Engineer: The target is a phage protein with this sequence: MFEIKLKKGGVEKEFKKDFISVEDNLLAIEHQVRQQALYSGEKDIFNPAKHRKVNEAYLQMFVDMYQKQFTVEDLKQADMSILDELNELYLEALGGKKEESDEETEGEEKKEQ

The starting binder is a nanobody: EVQLVESGGGLVQPGGSLTLSCAASTFNFDLYDSAWYRQAPGKKRELVAYIRTSGSAIYMKSVKGRFTISRDNAKNSVYLQMNSLRAEDTAVYYCAARKLPGIRLYWGQGTLVTVSS

Predicted complex (target, then binder):
């Protein structure tokens, strides 16, 4: 379960997401491609407008993952710490489990190597 | 939350050289891309050099051939070797790092480089 708190209309509201859907995974993969293209060469990495465009698409991805219950503008007005919470959702949507959760066995899992 | 601490700034004459260092407070710095930015008085902060986790680097045009960014993951450190310094290189230089695949940049407090005759 994921949740974030945002001010919307001057009032703090909480928004929740119970699970990661296949659509969420597709959205995350698409953003990963956009971000990689931004950083992979000498063309766009020095262009502030390209960074802005890719980063706004990142925020829009979360708007879409939360079923459009808030807007990109709502996210832009939030405390910057919200990016850490959103990044956790992004990582999970990519299929990257936090390495720890299947390591209740801490050291037992070397057999996957 | 990564803390970055720059060092090595100072006053240098045109044509001189200077090495900036950046130490990162993380044990997994190999998961980070890193960069040097600079900001001259009254100007916007600009990317100077970017180094990927692989060690490959990209430079802004005005410093290419004069500056070299490098990293030592064992020491959690990034460096900027600046040669053939010019007055227009005068700025506060900031180390930055980005843990892949996220978008958040972590910043150091900056180190001042002054190039003056």
């Amino acid at each position: 379960m994921f949740e974030i708190k945002l001010k919307k209309g001057g009032v703090e509201k909480e928004f929740k997401k119970d699970f990661i859907s296949v659509e969420d995974n597709l959205l995350a993969i698409e953003h990963q491609v956009r971000q990689q293209a931004l950083y992979s060469g000498e063309k766009d990495i020095f262009n502030p407008a390209k960074h802005r465009k890719v980063n706004e698409a990142y925020l829009q991805m979360f708007v879409d993952m939360y079923q459009k219950q808030f807007t990109v503008e709502d996210l832009k007005q939030a405390d910057m710490s919200i990016l850490d919470e959103l990044n956790e959702l992004y990582l999970e949507a990519l299929g990257g489990k936090k390495e720890e959760s299947d390591e209740e066995t801490e050291g037992e899992e070397k057999k996957e190597q | 939350e990564v803390q970055l601490v720059e060092s090595g700034g100072g006053l240098v004459q045109p044509g001189g050289s200077l090495t900036l260092s950046c130490a990162a407070s993380t044990f997994n710095f190999d998961l980070y891309d890193s960069a040097w930015y600079r900001q001259a008085p009254g100007k916007k902060r600009e990317l100077v050099a970017y180094i990927r986790t692989s060690g490959s680097a990209i430079y802004m045009k005005s410093v290419k051939g004069r500056f070299t960014i490098s990293r030592d993951n064992a020491k959690n450190s990034v460096y900027l070797q600046m040669n053939s310094l010019r007055a227009e290189d005068t700025a506060v230089y900031y180390c930055a790092a980005r843990k892949l695949p996220g978008i958040r940049l972590y910043w150091g407090q900056g180190t001042l480089v002054t190039v003056s005759s």

Where do they meet?

Analyst: On a mostly helical surface. The nanobody's CDR2 and nearby framework cover target Tyr39, Ser40, Glu42, Ile45 and Phe46, while CDR3 reaches target residues including Gln35, Tyr58 and Asp84. Numbering is sequential along each chain, not by an antibody scheme. All structures and binding effects here are computed, and would need confirming by experiment.

Engineer: What does P101G do in CDR3?

Analyst: The modelled interaction gets much stronger, and this becomes the current lead. Pro101 rests against target Tyr90 and Leu91 and hydrogen-bonds through its backbone to Gln35. Glycine gives up that packing but keeps the bond and adds one to target His31. Binder Arg98, Ile103 and Arg104 also gain contacts with target Gln35, Leu83 and Met80, respectively. Removing the rigid ring probably lets the loop settle closer.

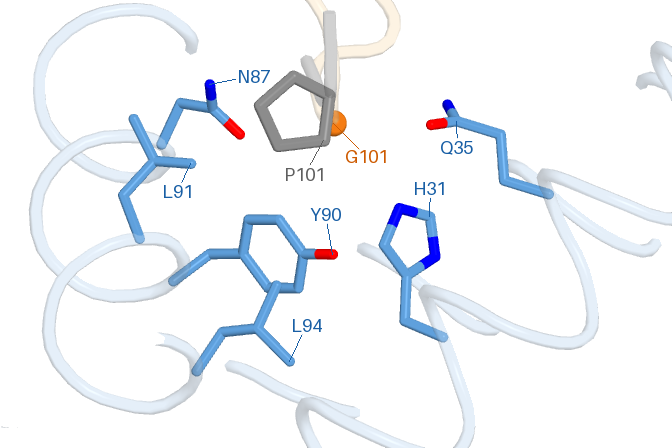
P101G near target His31, Gln35, Tyr90 and Leu91, with the old side chain gray, the new one orange and target residues blue. Throughout, dashed lines are the polar contacts of just the one model drawn; the text goes by what most predictions agree on, which may be fewer bonds.

Engineer: And G102A, next door?

Analyst: It is predicted to impair binding relative to the current lead. The Gly102 backbone hydrogen-bonds to target Gln35 and Asn87. Alanine keeps the first bond but only leans against Asn87, suggesting that even a methyl group disturbs the backbone's approach.

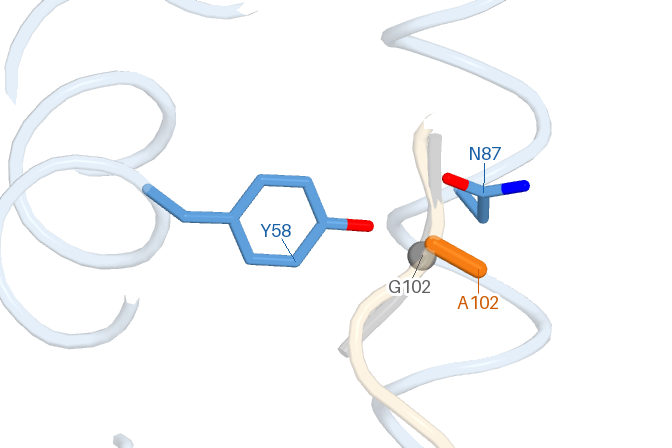
G102A beside target Tyr58 and Asn87.

Engineer: How does G101H fare?

Analyst: The predicted effect is strongly negative. Histidine touches and hydrogen-bonds to target Gln32, replacing glycine's backbone bonds to His31 and Gln35. The nanobody shifts: its Arg52 gains a bond to the backbone of target Ser40, but its Arg98 loses bonds to target Gln35 and Tyr39, and its Gly102 loses the one to Asn87. The ring seems to push the loop out of place.

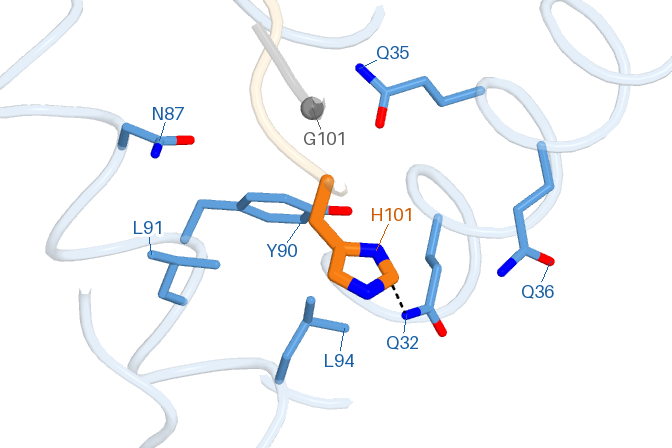
G101H among target Gln32, Gln35, Asn87 and Tyr90.

Engineer: What about R104Y, further along CDR3?

Analyst: That variant is predicted to bind far more weakly. Arg104 lies along target Met80 and Leu83 and forms a salt bridge with Asp84. The tyrosine variant cannot be placed reliably, so its contacts are unknown, though losing the positive charge is a plausible cause.

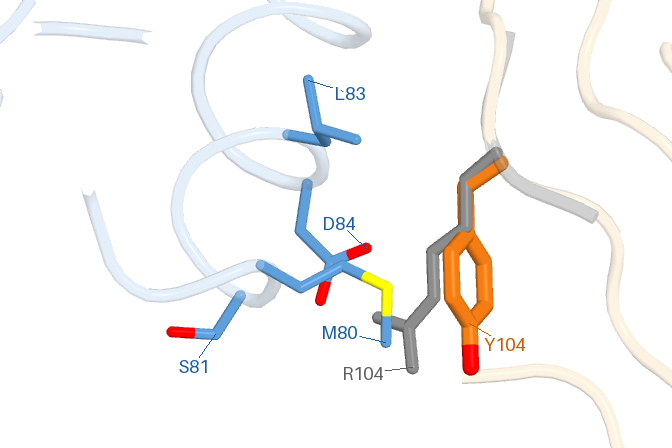
R104Y with target Met80, Leu83 and Asp84.

Engineer: What happens with G102Q?

Analyst: The modelled interaction gets much weaker. Glutamine keeps the backbone bond to target Gln35 and bonds to Asn87 through its side chain instead, while binder Gly101 gains a bond to target Tyr90. However, binder Ile103, Arg104 and Tyr106 lose contacts with target Leu83, Met80 and Asp84, respectively. Making room for glutamine apparently costs the rest of the loop more than it gains locally.

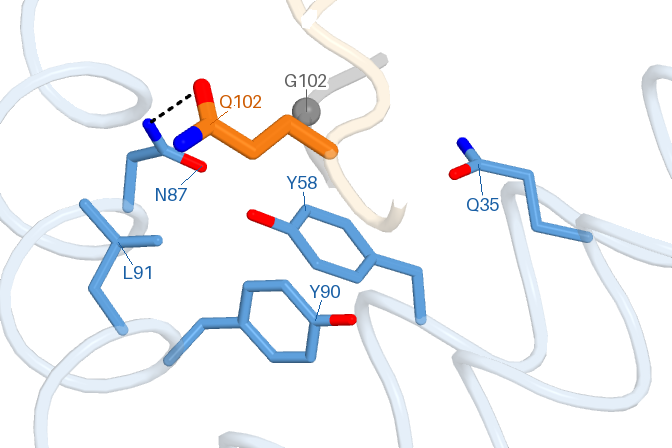
G102Q near target Gln35, Asn87 and Tyr90.

Engineer: What is the effect of I103V in the same loop?

Analyst: It is predicted to impair binding severely. Ile103 sits against target Asn55, Tyr58 and Leu83, and valine touches the same residues, so the contacts alone don't explain it. Being a carbon smaller, valine may fill the space less snugly.

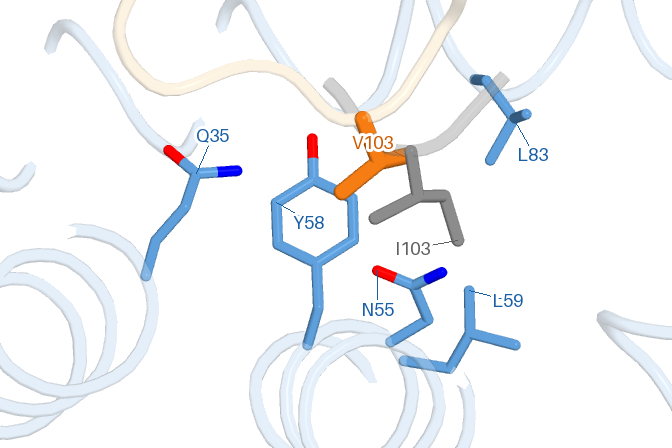
I103V with target Asn55, Tyr58 and Leu83.

Engineer: Over in CDR2, how does Y50R do?

Analyst: Predicted binding is much weaker. Binder Tyr50 lies against target Tyr39 and Ile45, whereas the arginine variant has no dependable modelled arrangement. A long, charged side chain may be poorly suited to that largely hydrophobic patch.

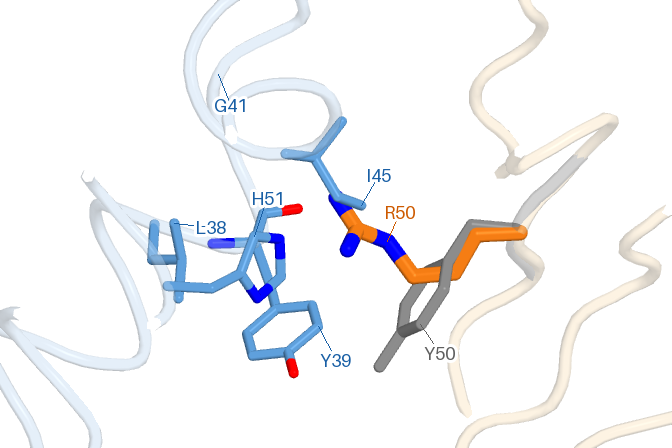
Y50R laid onto the earlier design's pose, near target Tyr39 and Ile45.

Engineer: Back in CDR3, what does G101A give?

Analyst: A large negative predicted effect. Glycine's backbone bonds to target His31 and Gln35 disappear, and alanine only grazes Gln35, Asn87 and Tyr90. With proline, histidine and alanine all well behind glycine, the position probably needs a backbone shape or close approach that side chains hinder.

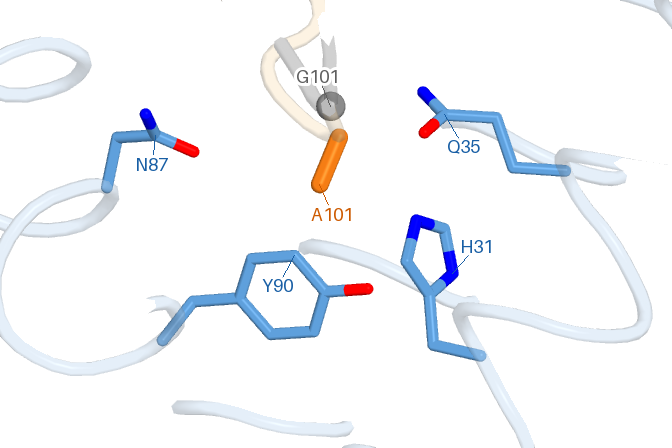
G101A among target His31, Gln35, Asn87 and Tyr90.

Engineer: And the CDR2 mutation I58V?

Analyst: Predicted binding is essentially unchanged, and the current lead keeps isoleucine. Binder Ile58 touches target Glu42, Ile45 and Phe46, while valine reaches only Glu42 and Ile45. The loss may matter little because the nanobody's framework residues Leu47 and Met60 also cover target Phe46.

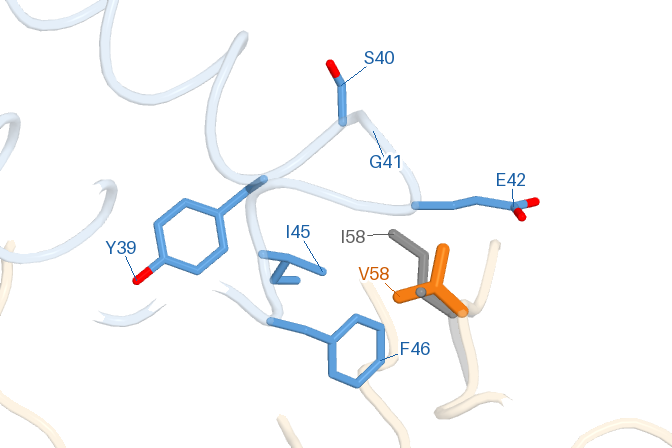
I58V beside target Glu42, Ile45 and Phe46.

Engineer: What comes of Y50N?

Analyst: This variant is predicted to bind more tightly, so Y50N joins P101G in the current lead. Asparagine keeps tyrosine's contact with target Ile45 but not with Tyr39, and binder Arg52 loses its bond to the Tyr39 backbone. Those losses don't account for the gain. Perhaps a compact, neutral residue fits here more easily than tyrosine or arginine.

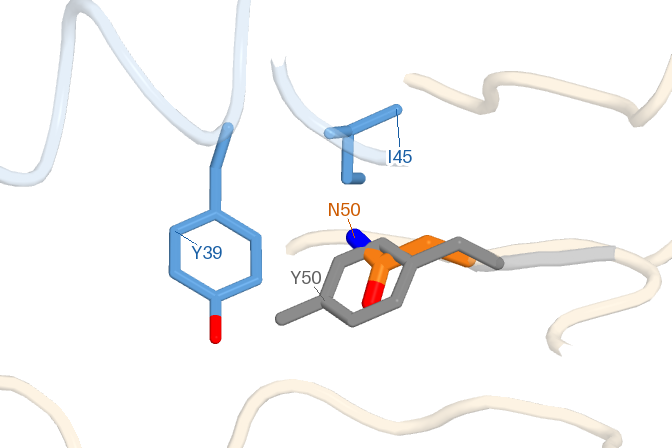
Y50N with target Tyr39 and Ile45.

Engineer: How about L100P in CDR3?

Analyst: The predicted effect is positive, and the mutation is carried forward. Both leucine and proline hydrogen-bond through the backbone to target Asn87, but neighboring binder Lys99 switches its salt bridge from target Glu88 to Asp84. Proline may hold the loop in a suitable shape, although it fares poorly just one position along.

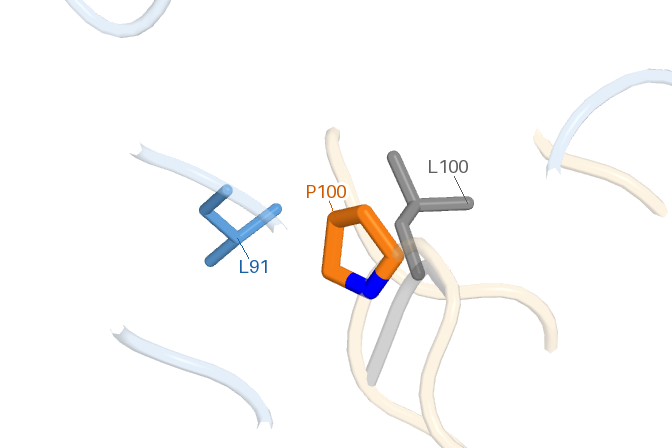
L100P near target Leu91.

Engineer: What does I103V do on this new background?

Analyst: The modelled interaction gets weaker again, though less sharply than before. Both side chains still meet target Asn55, Tyr58 and Leu83. The repeated result supports the idea that isoleucine's extra volume matters here, whereas the same swap is tolerated at binder position 58.

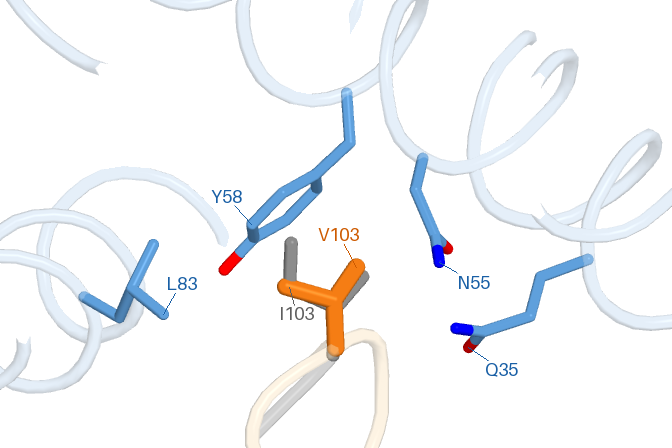
I103V among target Gln35, Asn55, Tyr58 and Leu83.

Engineer: And the trial of G102Y?

Analyst: It is predicted to impair binding greatly. Glycine's backbone bonds to target Gln35 and Asn87, but with tyrosine the complex is too uncertain to describe. An aromatic ring probably has no room where the backbone runs so close to the target.

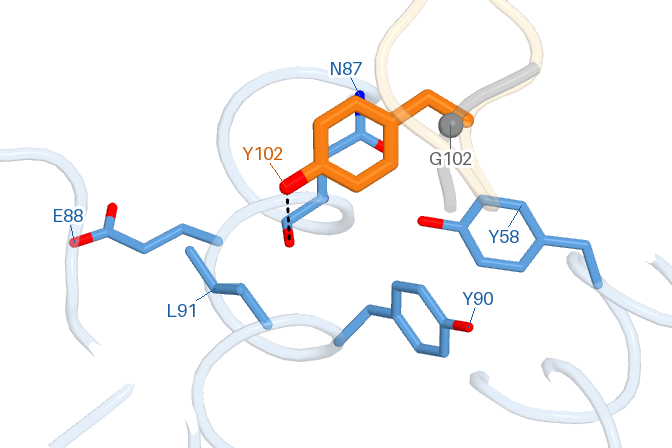
G102Y near target Tyr58, Asn87, Tyr90 and Leu91.

Engineer: What about I103Y?

Analyst: The modelled interaction becomes far weaker. Isoleucine nestles against target Asn55, Tyr58 and Leu83, while the tyrosine variant has no trustworthy placement. Since smaller valine also falls short, this site appears selective for size and shape.

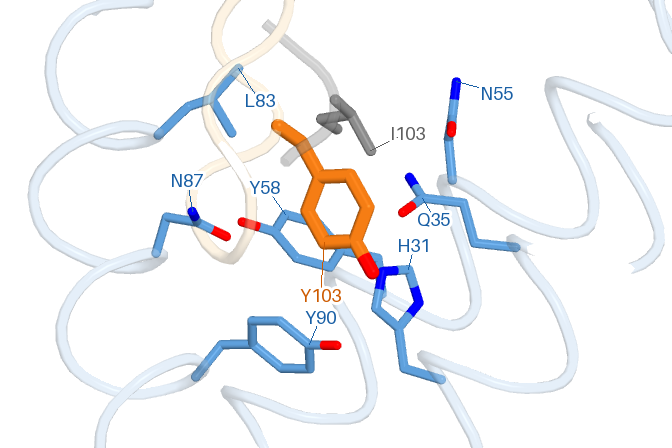
I103Y laid onto the earlier design's pose, with target Asn55, Tyr58 and Leu83.

Engineer: How does R98L, early in CDR3, turn out?

Analyst: Its predicted effect is heavily negative. Arg98 hydrogen-bonds to target Gln35 and Tyr39 and also lies against Tyr39. Leucine retains that packing, but its side chain cannot form hydrogen bonds, and the nanobody changes position. Arginine's polar tip likely helps fix the binding orientation.

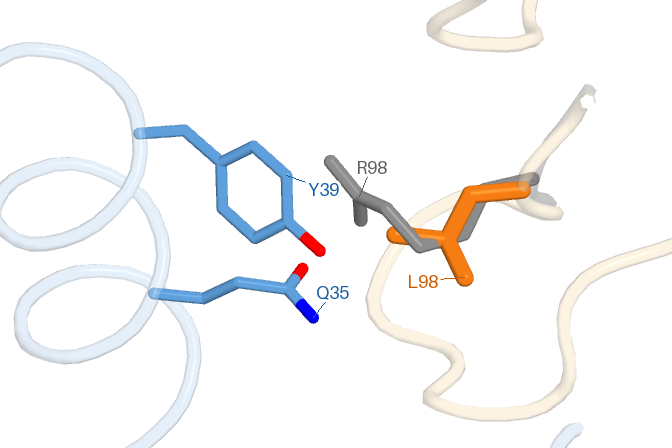
R98L beside target Gln35 and Tyr39.

Engineer: And G102L?

Analyst: That design is predicted to bind much more weakly. No reliable structure emerges to show what becomes of glycine's backbone bonds to target Gln35 and Asn87. Crowding would fit the pattern, since alanine does harm and the larger glutamine, tyrosine and leucine do more.

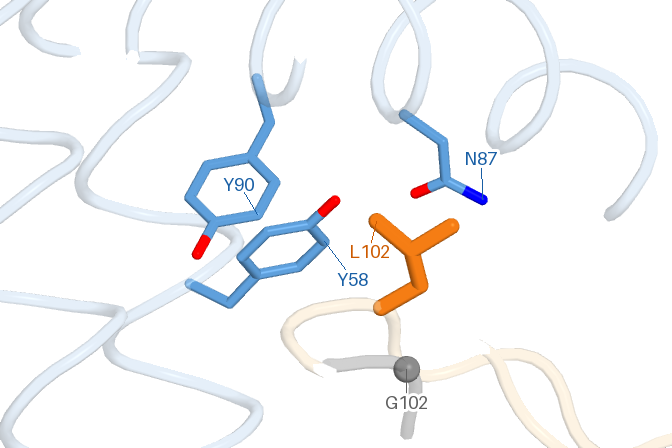
G102L with target Tyr58, Asn87 and Tyr90.

Engineer: Which design ranks highest overall?

Analyst: Y50N/L100P/P101G, which has a confidently modelled interface and is predicted to bind far more tightly than the start. Its sequence is: EVQLVESGGGLVQPGGSLTLSCAASTFNFDLYDSAWYRQAPGKKRELVANIRTSGSAIYMKSVKGRFTISRDNAKNSVYLQMNSLRAEDTAVYYCAARKPGGIRLYWGQGTLVTVSS

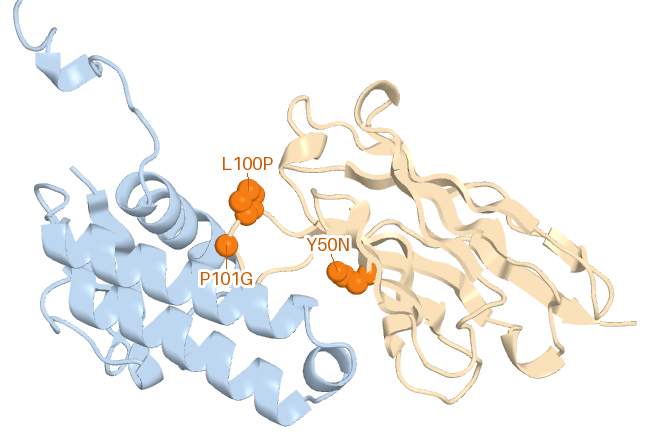
The whole final complex, with the target pale blue, the binder pale orange and the Y50N/L100P/P101G changes as orange spheres.

Engineer: So what does this target want from a binder?

Analyst: The predictions favor a CDR3 whose backbone lies close enough to hydrogen-bond with target His31, Gln35 and Asn87. That means glycine at binder positions 101 and 102, with proline preferred to leucine at 100. Around that stretch, they favor binder Arg98 for bonding to target Gln35 and Tyr39, binder Ile103 for filling the space by target Asn55, Tyr58 and Leu83, and binder Arg104 for pairing with target Asp84, which binder Lys99 and Tyr106 also engage.

Over target Ile45 and Phe46, the best design keeps hydrophobic Leu47, Ile58 and Met60, with its Lys64 facing target Glu42, though the framework positions are untested. Valine does about as well at binder position 58, and small, neutral asparagine is preferred at 50. The predictions argue against side chains at 101 or 102, smaller or aromatic residues at 103, arginine at 50, and uncharged replacements for the arginines at 98 and 104.